User: A phenylalanine amid a largely hydrophobic stretch stands out at the binding site of this UPAR/Ly6 domain-containing protein from deer (Cervidae), possibly one domain of the full protein. The design is an 89-residue minibinder.

Target: MILLPIVLMTLECFQCYRVNASGVCESRGGTCQTKENQQCFLRKIYEGGKLSYGHQGCSQLCIPMKLFNLNITVEYKCCQDSPLCNKF

Starting binder: HRREIALNLLRSGDLDRFNDFIKKYYNLLKIEDLNEYFYILAQIKDEKLIRKASRRAAREIFKVSESDVDEQVENMMEAVENMRKFMAQ

Backbone model:
């Protein structure tokens, strides 16, 4: 039996293509493992000032931002400090 | 090669062409394109140019209300700084 190397330098993140306003994943939910230089990401979409939906996953290029687009606000957060840190 | 063209347009200070190019070849609702946009801005050392480009984008691309323009510009300048920190790692 061949033991795979322990991936001690990766991070488990929530993975969800669409999280609803109540924090429930409406798509196939699960987790992903970060690869080299990846972090957990969390993206929140606000419509008319109210949280509407979001996205969770692993990303190689995650840059914290908060941006407006018409009546929509997009908030993008990045973390790598603990497993599943991108909780909605 | 869109990234290189966009960077050259921004470096030239031709914000009319820069904005038109971003509108045509980027979708800033896509996170990959948004990140590349801030990567391009982050290459510029002239902070006044970045701020001017950001203010133009706030009005013309992101189409924020006039009451939100100043906050959007500051948020964009923060995103540029966060990109620079990422690139320095």

How are edits judged?

Advisor: The interfaces are computer models, and their binding effects are predicted rather than measured. Each step edits the best binder so far, called the reference, and is compared with it.

User: What about F to I at position 38 with Q to F at position 72?

Advisor: Computed binding goes down sharply, and no reliable pose emerges. In the reference, F38 on helix 3 rests against target M65 and L67, while Q72 on helix 5 hydrogen-bonds to the backbone of target F68, that prominent phenylalanine. Either loss could matter.

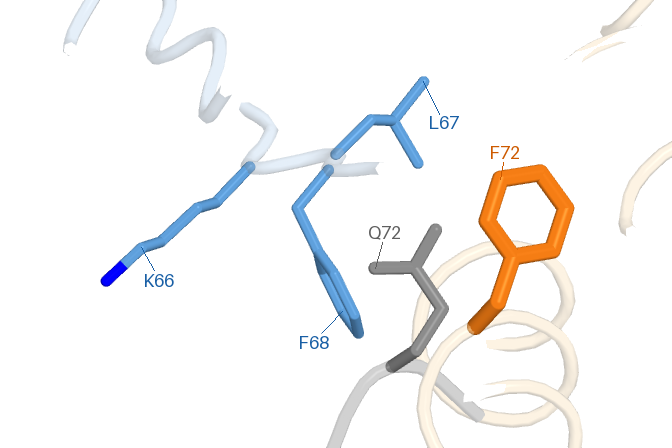
Q to F at position 72 near target K66, L67 and F68, with the old side chain gray, the new orange and target residues blue. Each close-up shows one of several predicted models, with close polar atoms joined by dashes; some don't hold up in repeat predictions, and the text doesn't count them.

User: A to Y at position 79 and F to D at position 86, both on helix 5?

Advisor: A large predicted loss, without a dependable pose. Tyrosine may crowd target M65, which A79 touches, and aspartate suits target L61 and I63 less than F86 does.

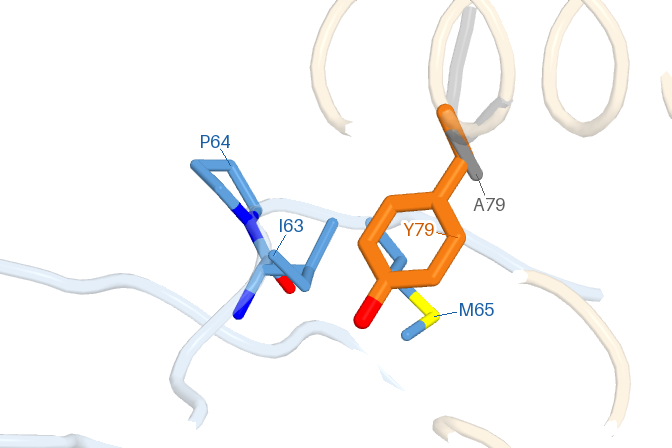
A to Y at position 79, overlaid on the earlier pose, near target I63, P64 and M65.

User: N to F at position 35 and V to L at position 64?

Advisor: This is predicted to bind better and becomes the reference. On helix 3, F35 trades a hydrogen bond to target L61's backbone for packing across target L61, I63, M65 and Y76. In a binder loop, L64 keeps target F68 and adds N69. Broader packing plausibly outweighs that bond and another lost between binder F62 and target L70.

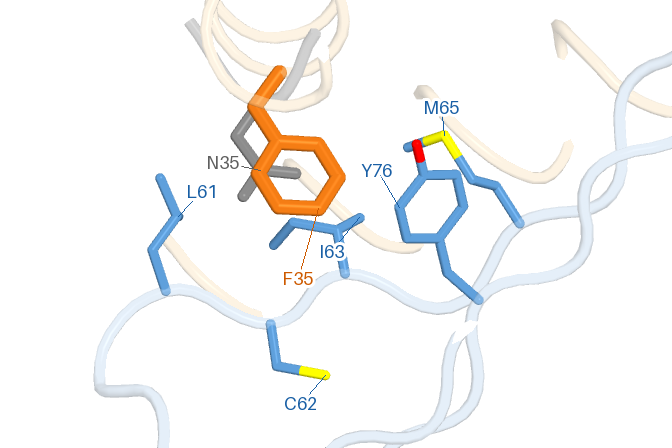
N to F at position 35 near target L61, I63, M65 and Y76.

User: D to Q at position 68 and N to P at position 82?

Advisor: Predicted binding is far worse. Binder Q68 only grazes target F68, where aspartate packs. P82 loses the hydrogen bond to target P64's backbone and may distort helix 5.

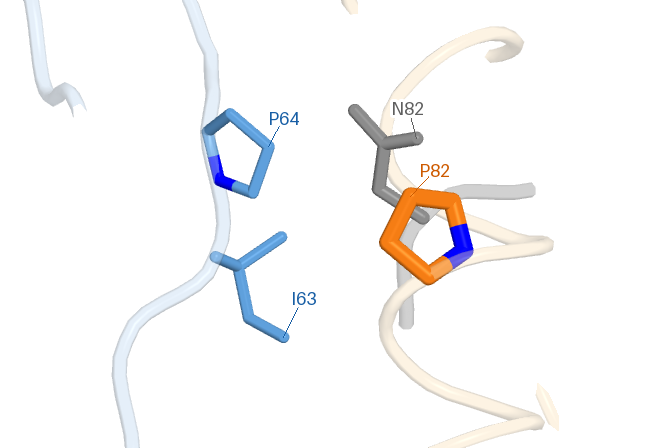
N to P at position 82 near target I63 and P64.

User: F to W at position 35 and F to Y at position 38?

Advisor: The pair is predicted to be strongly deleterious. W35 hydrogen-bonds to target L61's backbone but loses I63, M65 and Y76, while Y38 exchanges target L67 for I63. These larger, more polar rings may fit less well.

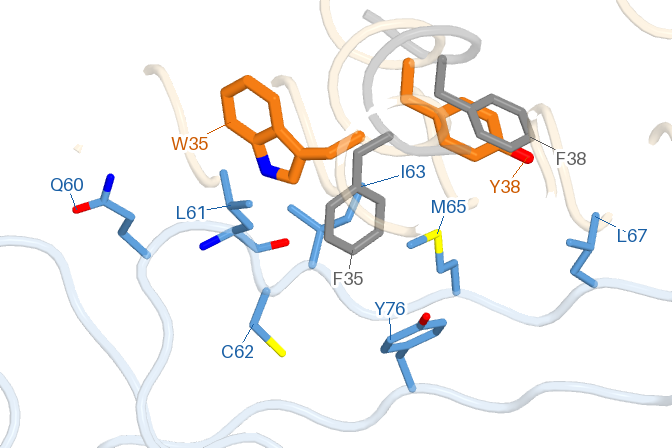
F to W at position 35 and F to Y at position 38 near target L61, I63, M65 and L67.

User: Q to A at position 72 and F to Y at position 86?

Advisor: A much poorer predicted binder, with no trustworthy pose. Alanine cannot make Q72's side-chain hydrogen bond, and tyrosine adds a hydroxyl to a ring lying against hydrophobic target L61 and I63.

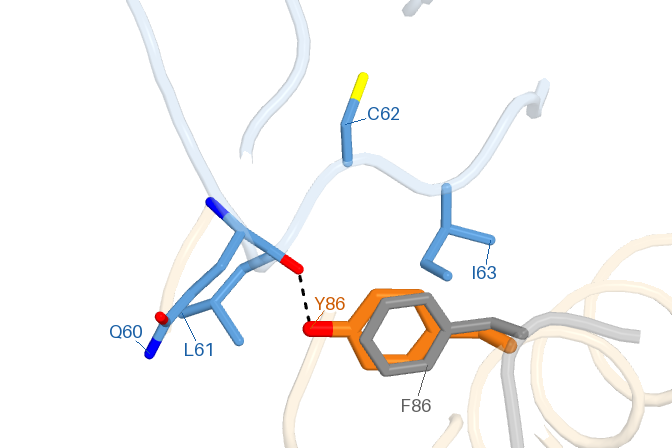
F to Y at position 86 near target L61 and I63.

User: I to L at position 31 and Q to H at position 72?

Advisor: Computed binding falls steeply, leaving the pose uncertain. I31, on helix 3, normally meets target Y76. Every replacement of Q72 accompanies a large loss, suggesting its backbone bond matters, though none is tested alone.

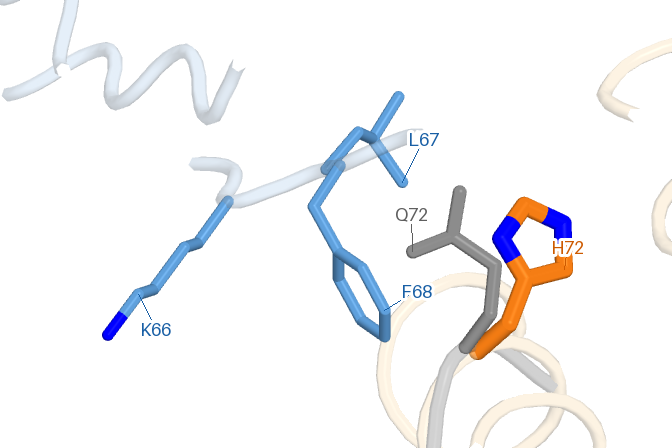
Q to H at position 72, overlaid on the earlier pose, near target L67 and F68.

User: N to S at position 75 and M to Q at position 76?

Advisor: The predicted loss is large, and no pose is convincing. Serine may be too short for N75's hydrogen bond to target K66's backbone. Binder M76 only brushes target L67, but could support the binder's fold.

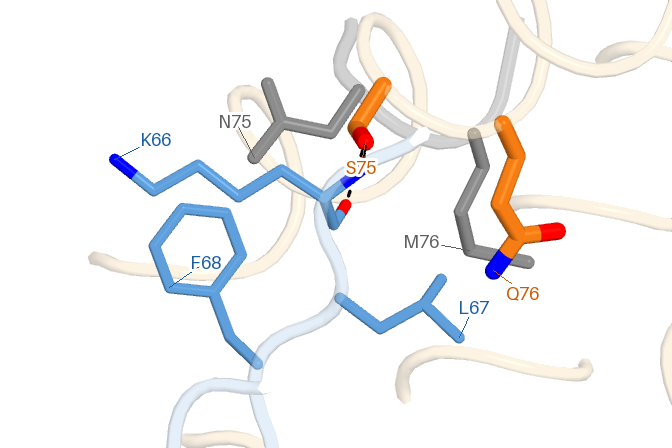
N to S at position 75 and M to Q at position 76 near target K66 and L67.

User: L to F at position 34, on helix 3?

Advisor: It is predicted to bind worse. F34 keeps target M65 and L67 but loses Y76, perhaps because a rigid ring cannot follow leucine's path.

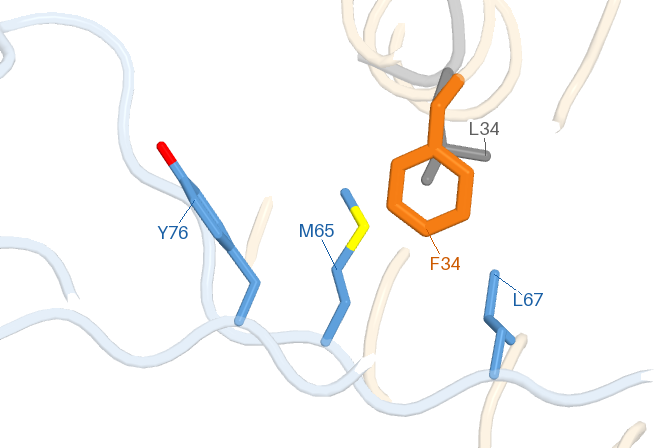
L to F at position 34 near target M65, L67 and Y76.

User: F to H at position 35 and F to V at position 62?

Advisor: Computed binding drops a long way. The more polar H35 retains only target L61, a plausible cost. On helix 4, V62 packs against target N69, which phenylalanine merely skims, but binder L64 loses that contact.

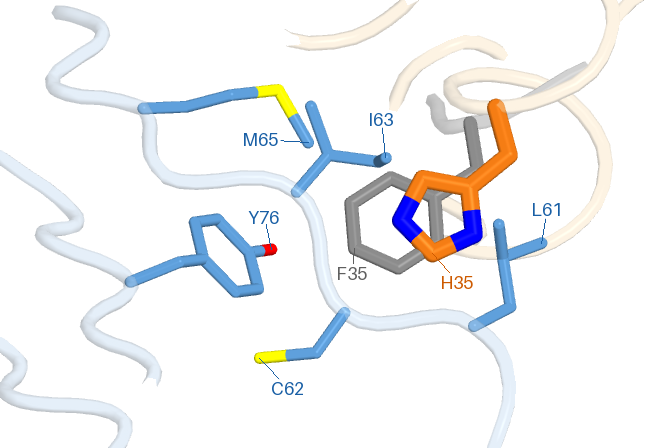
F to H at position 35 near target L61, I63, M65 and Y76.

User: L to E at position 34 and K to G at position 63?

Advisor: A predicted gain, and both edits carry forward. E34 preserves leucine's packing partners and adds a hydrogen bond to target Y76, while G63, in a loop, lightly touches target L70. Binder L29, I31 and E32 gain contacts as F35 loses some, so the new bond is only one possible cause.

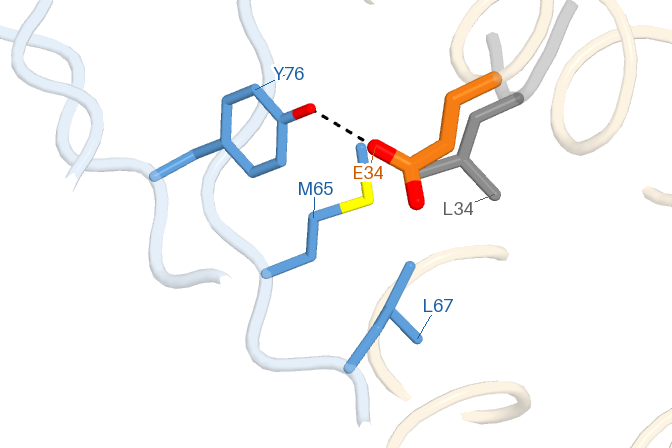
L to E at position 34 near target M65, L67 and Y76.

User: I to W at position 31?

Advisor: This is predicted to be beneficial and joins the reference. W31 keeps target R43 and Y76 and extends to F41 and H55. Its broad ring likely suits this aromatic and arginine surface.

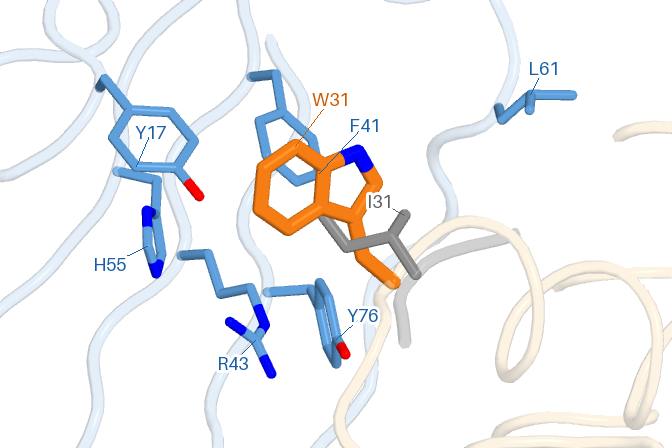
I to W at position 31 near target F41, R43, H55 and Y76.

User: F to Y at position 35 and L to F at position 64?

Advisor: The design is predicted to bind far worse, and its pose shifts. Y35 scarcely reaches target Q60 and L61, while F64 leaves target F68, N69 and L70 for K66. A new salt bridge from binder E34 to target R43 apparently cannot compensate.

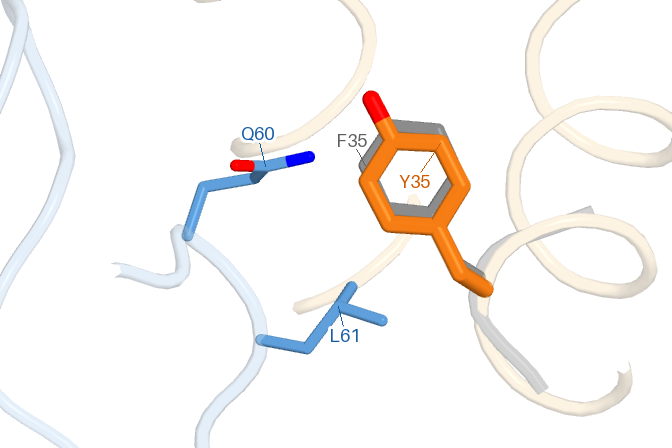
F to Y at position 35 near target Q60 and L61, with the old binder overlaid on the new pose.

User: W to M at position 31 and N to T at position 82?

Advisor: A heavy predicted loss, with no reliable pose. Methionine lacks tryptophan's flat face, and threonine may not reach target P64's backbone as N82 does.

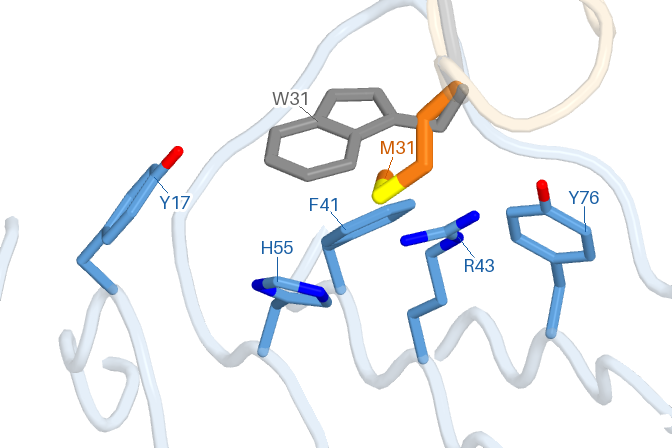
W to M at position 31, overlaid on the earlier pose, near target F41, R43, H55 and Y76.

User: L to Q at position 29, in a loop?

Advisor: Computed binding goes down. The backbone hydrogen bond to target R43 survives, but packing on target N69 disappears, suggesting that leucine's side chain contributes.

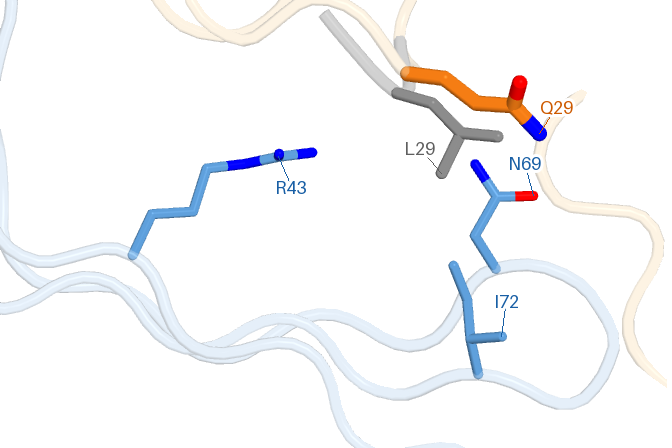
L to Q at position 29 near target R43 and N69.

User: A to E at position 79?

Advisor: This is predicted to be highly deleterious, and the pose is unresolved. As with tyrosine earlier, the space against target M65 may be too tight, and burying a charge would add a cost.

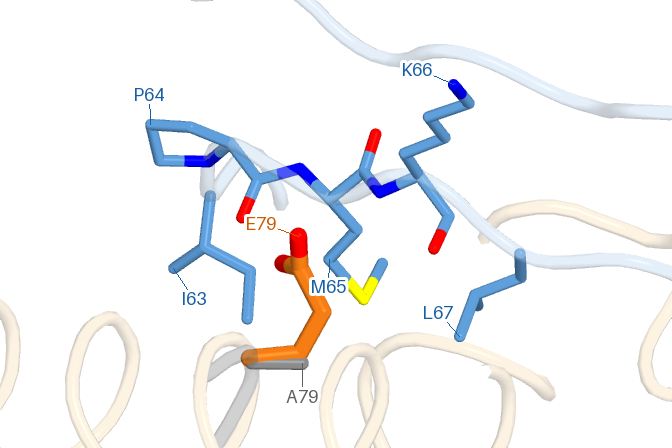
A to E at position 79, overlaid on the earlier pose, near target P64, M65 and K66.

User: E to I at position 71 and N to Y at position 75?

Advisor: A far poorer predicted binder, lacking a credible pose. On helix 5, E71 normally leans on target F68, and tyrosine probably cannot reproduce N75's bond to target K66's backbone.

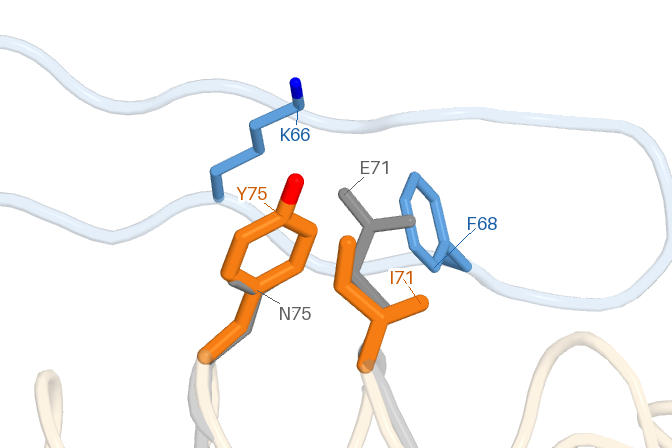
E to I at position 71 and N to Y at position 75, overlaid on the earlier pose, near target K66 and F68.

User: W to I at position 31 and F to N at position 35?

Advisor: Restoring these starting residues brings a large predicted loss and a shifted pose. I31 loses target H55 and Y76 while gaining Y17, and N35 hardly touches target Q60 and L61. The missing rings likely help seat helix 3.

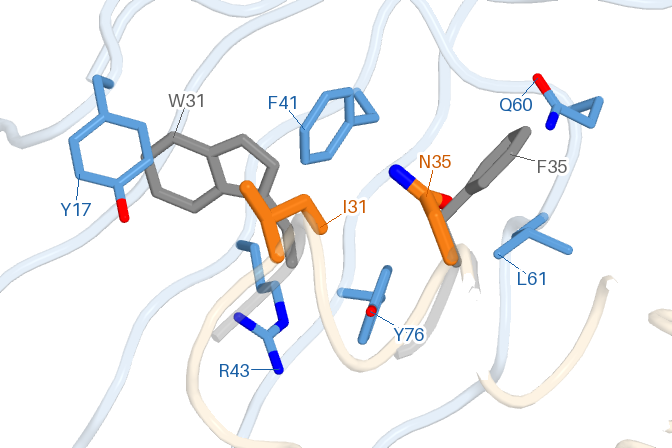
W to I at position 31 and F to N at position 35 near target Y17, F41, R43 and L61, with the old binder overlaid on the new pose.

User: Which design comes out best?

Advisor: The reference carrying W31, E34, F35, G63 and L64. It is predicted to bind far better than the start, with a confidently modelled interface.

Final binder: HRREIALNLLRSGDLDRFNDFIKKYYNLLKWEDEFEYFYILAQIKDEKLIRKASRRAAREIFGLSESDVDEQVENMMEAVENMRKFMAQ

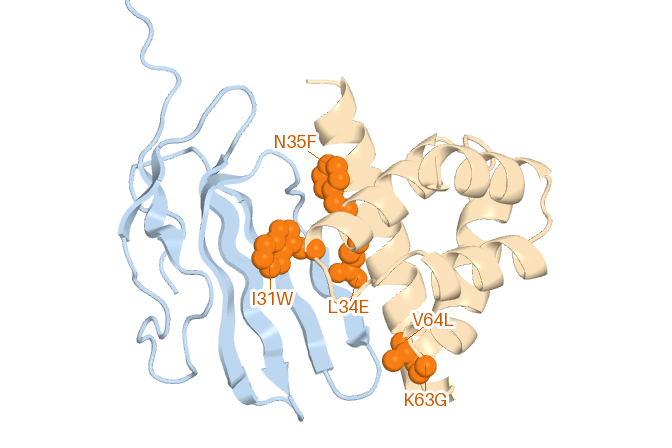
The final complex, with the target pale blue, the binder pale orange and side chains differing from the start as orange spheres.

User: What does this target want from a binder?

Advisor: The predictions favor hydrophobic packing along target L61 to L70, supported by hydrogen bonds to its backbone. On the binder, they favor tryptophan at 31 against target F41, R43, H55 and Y76, leucine at 29 against target N69, and a small alanine at 79 against target M65. Single edits support those choices.

Paired edits give less certain support to binder phenylalanines at 35, 38 and 86, leucine at 64, glutamate at 34 bonding to target Y76, and the amides Q72, N75 and N82, which bond to the target's backbone. The predictions argue against phenylalanine at 34, bulk or charge at 79, more polar replacements at 29 or 35, and giving up those amides.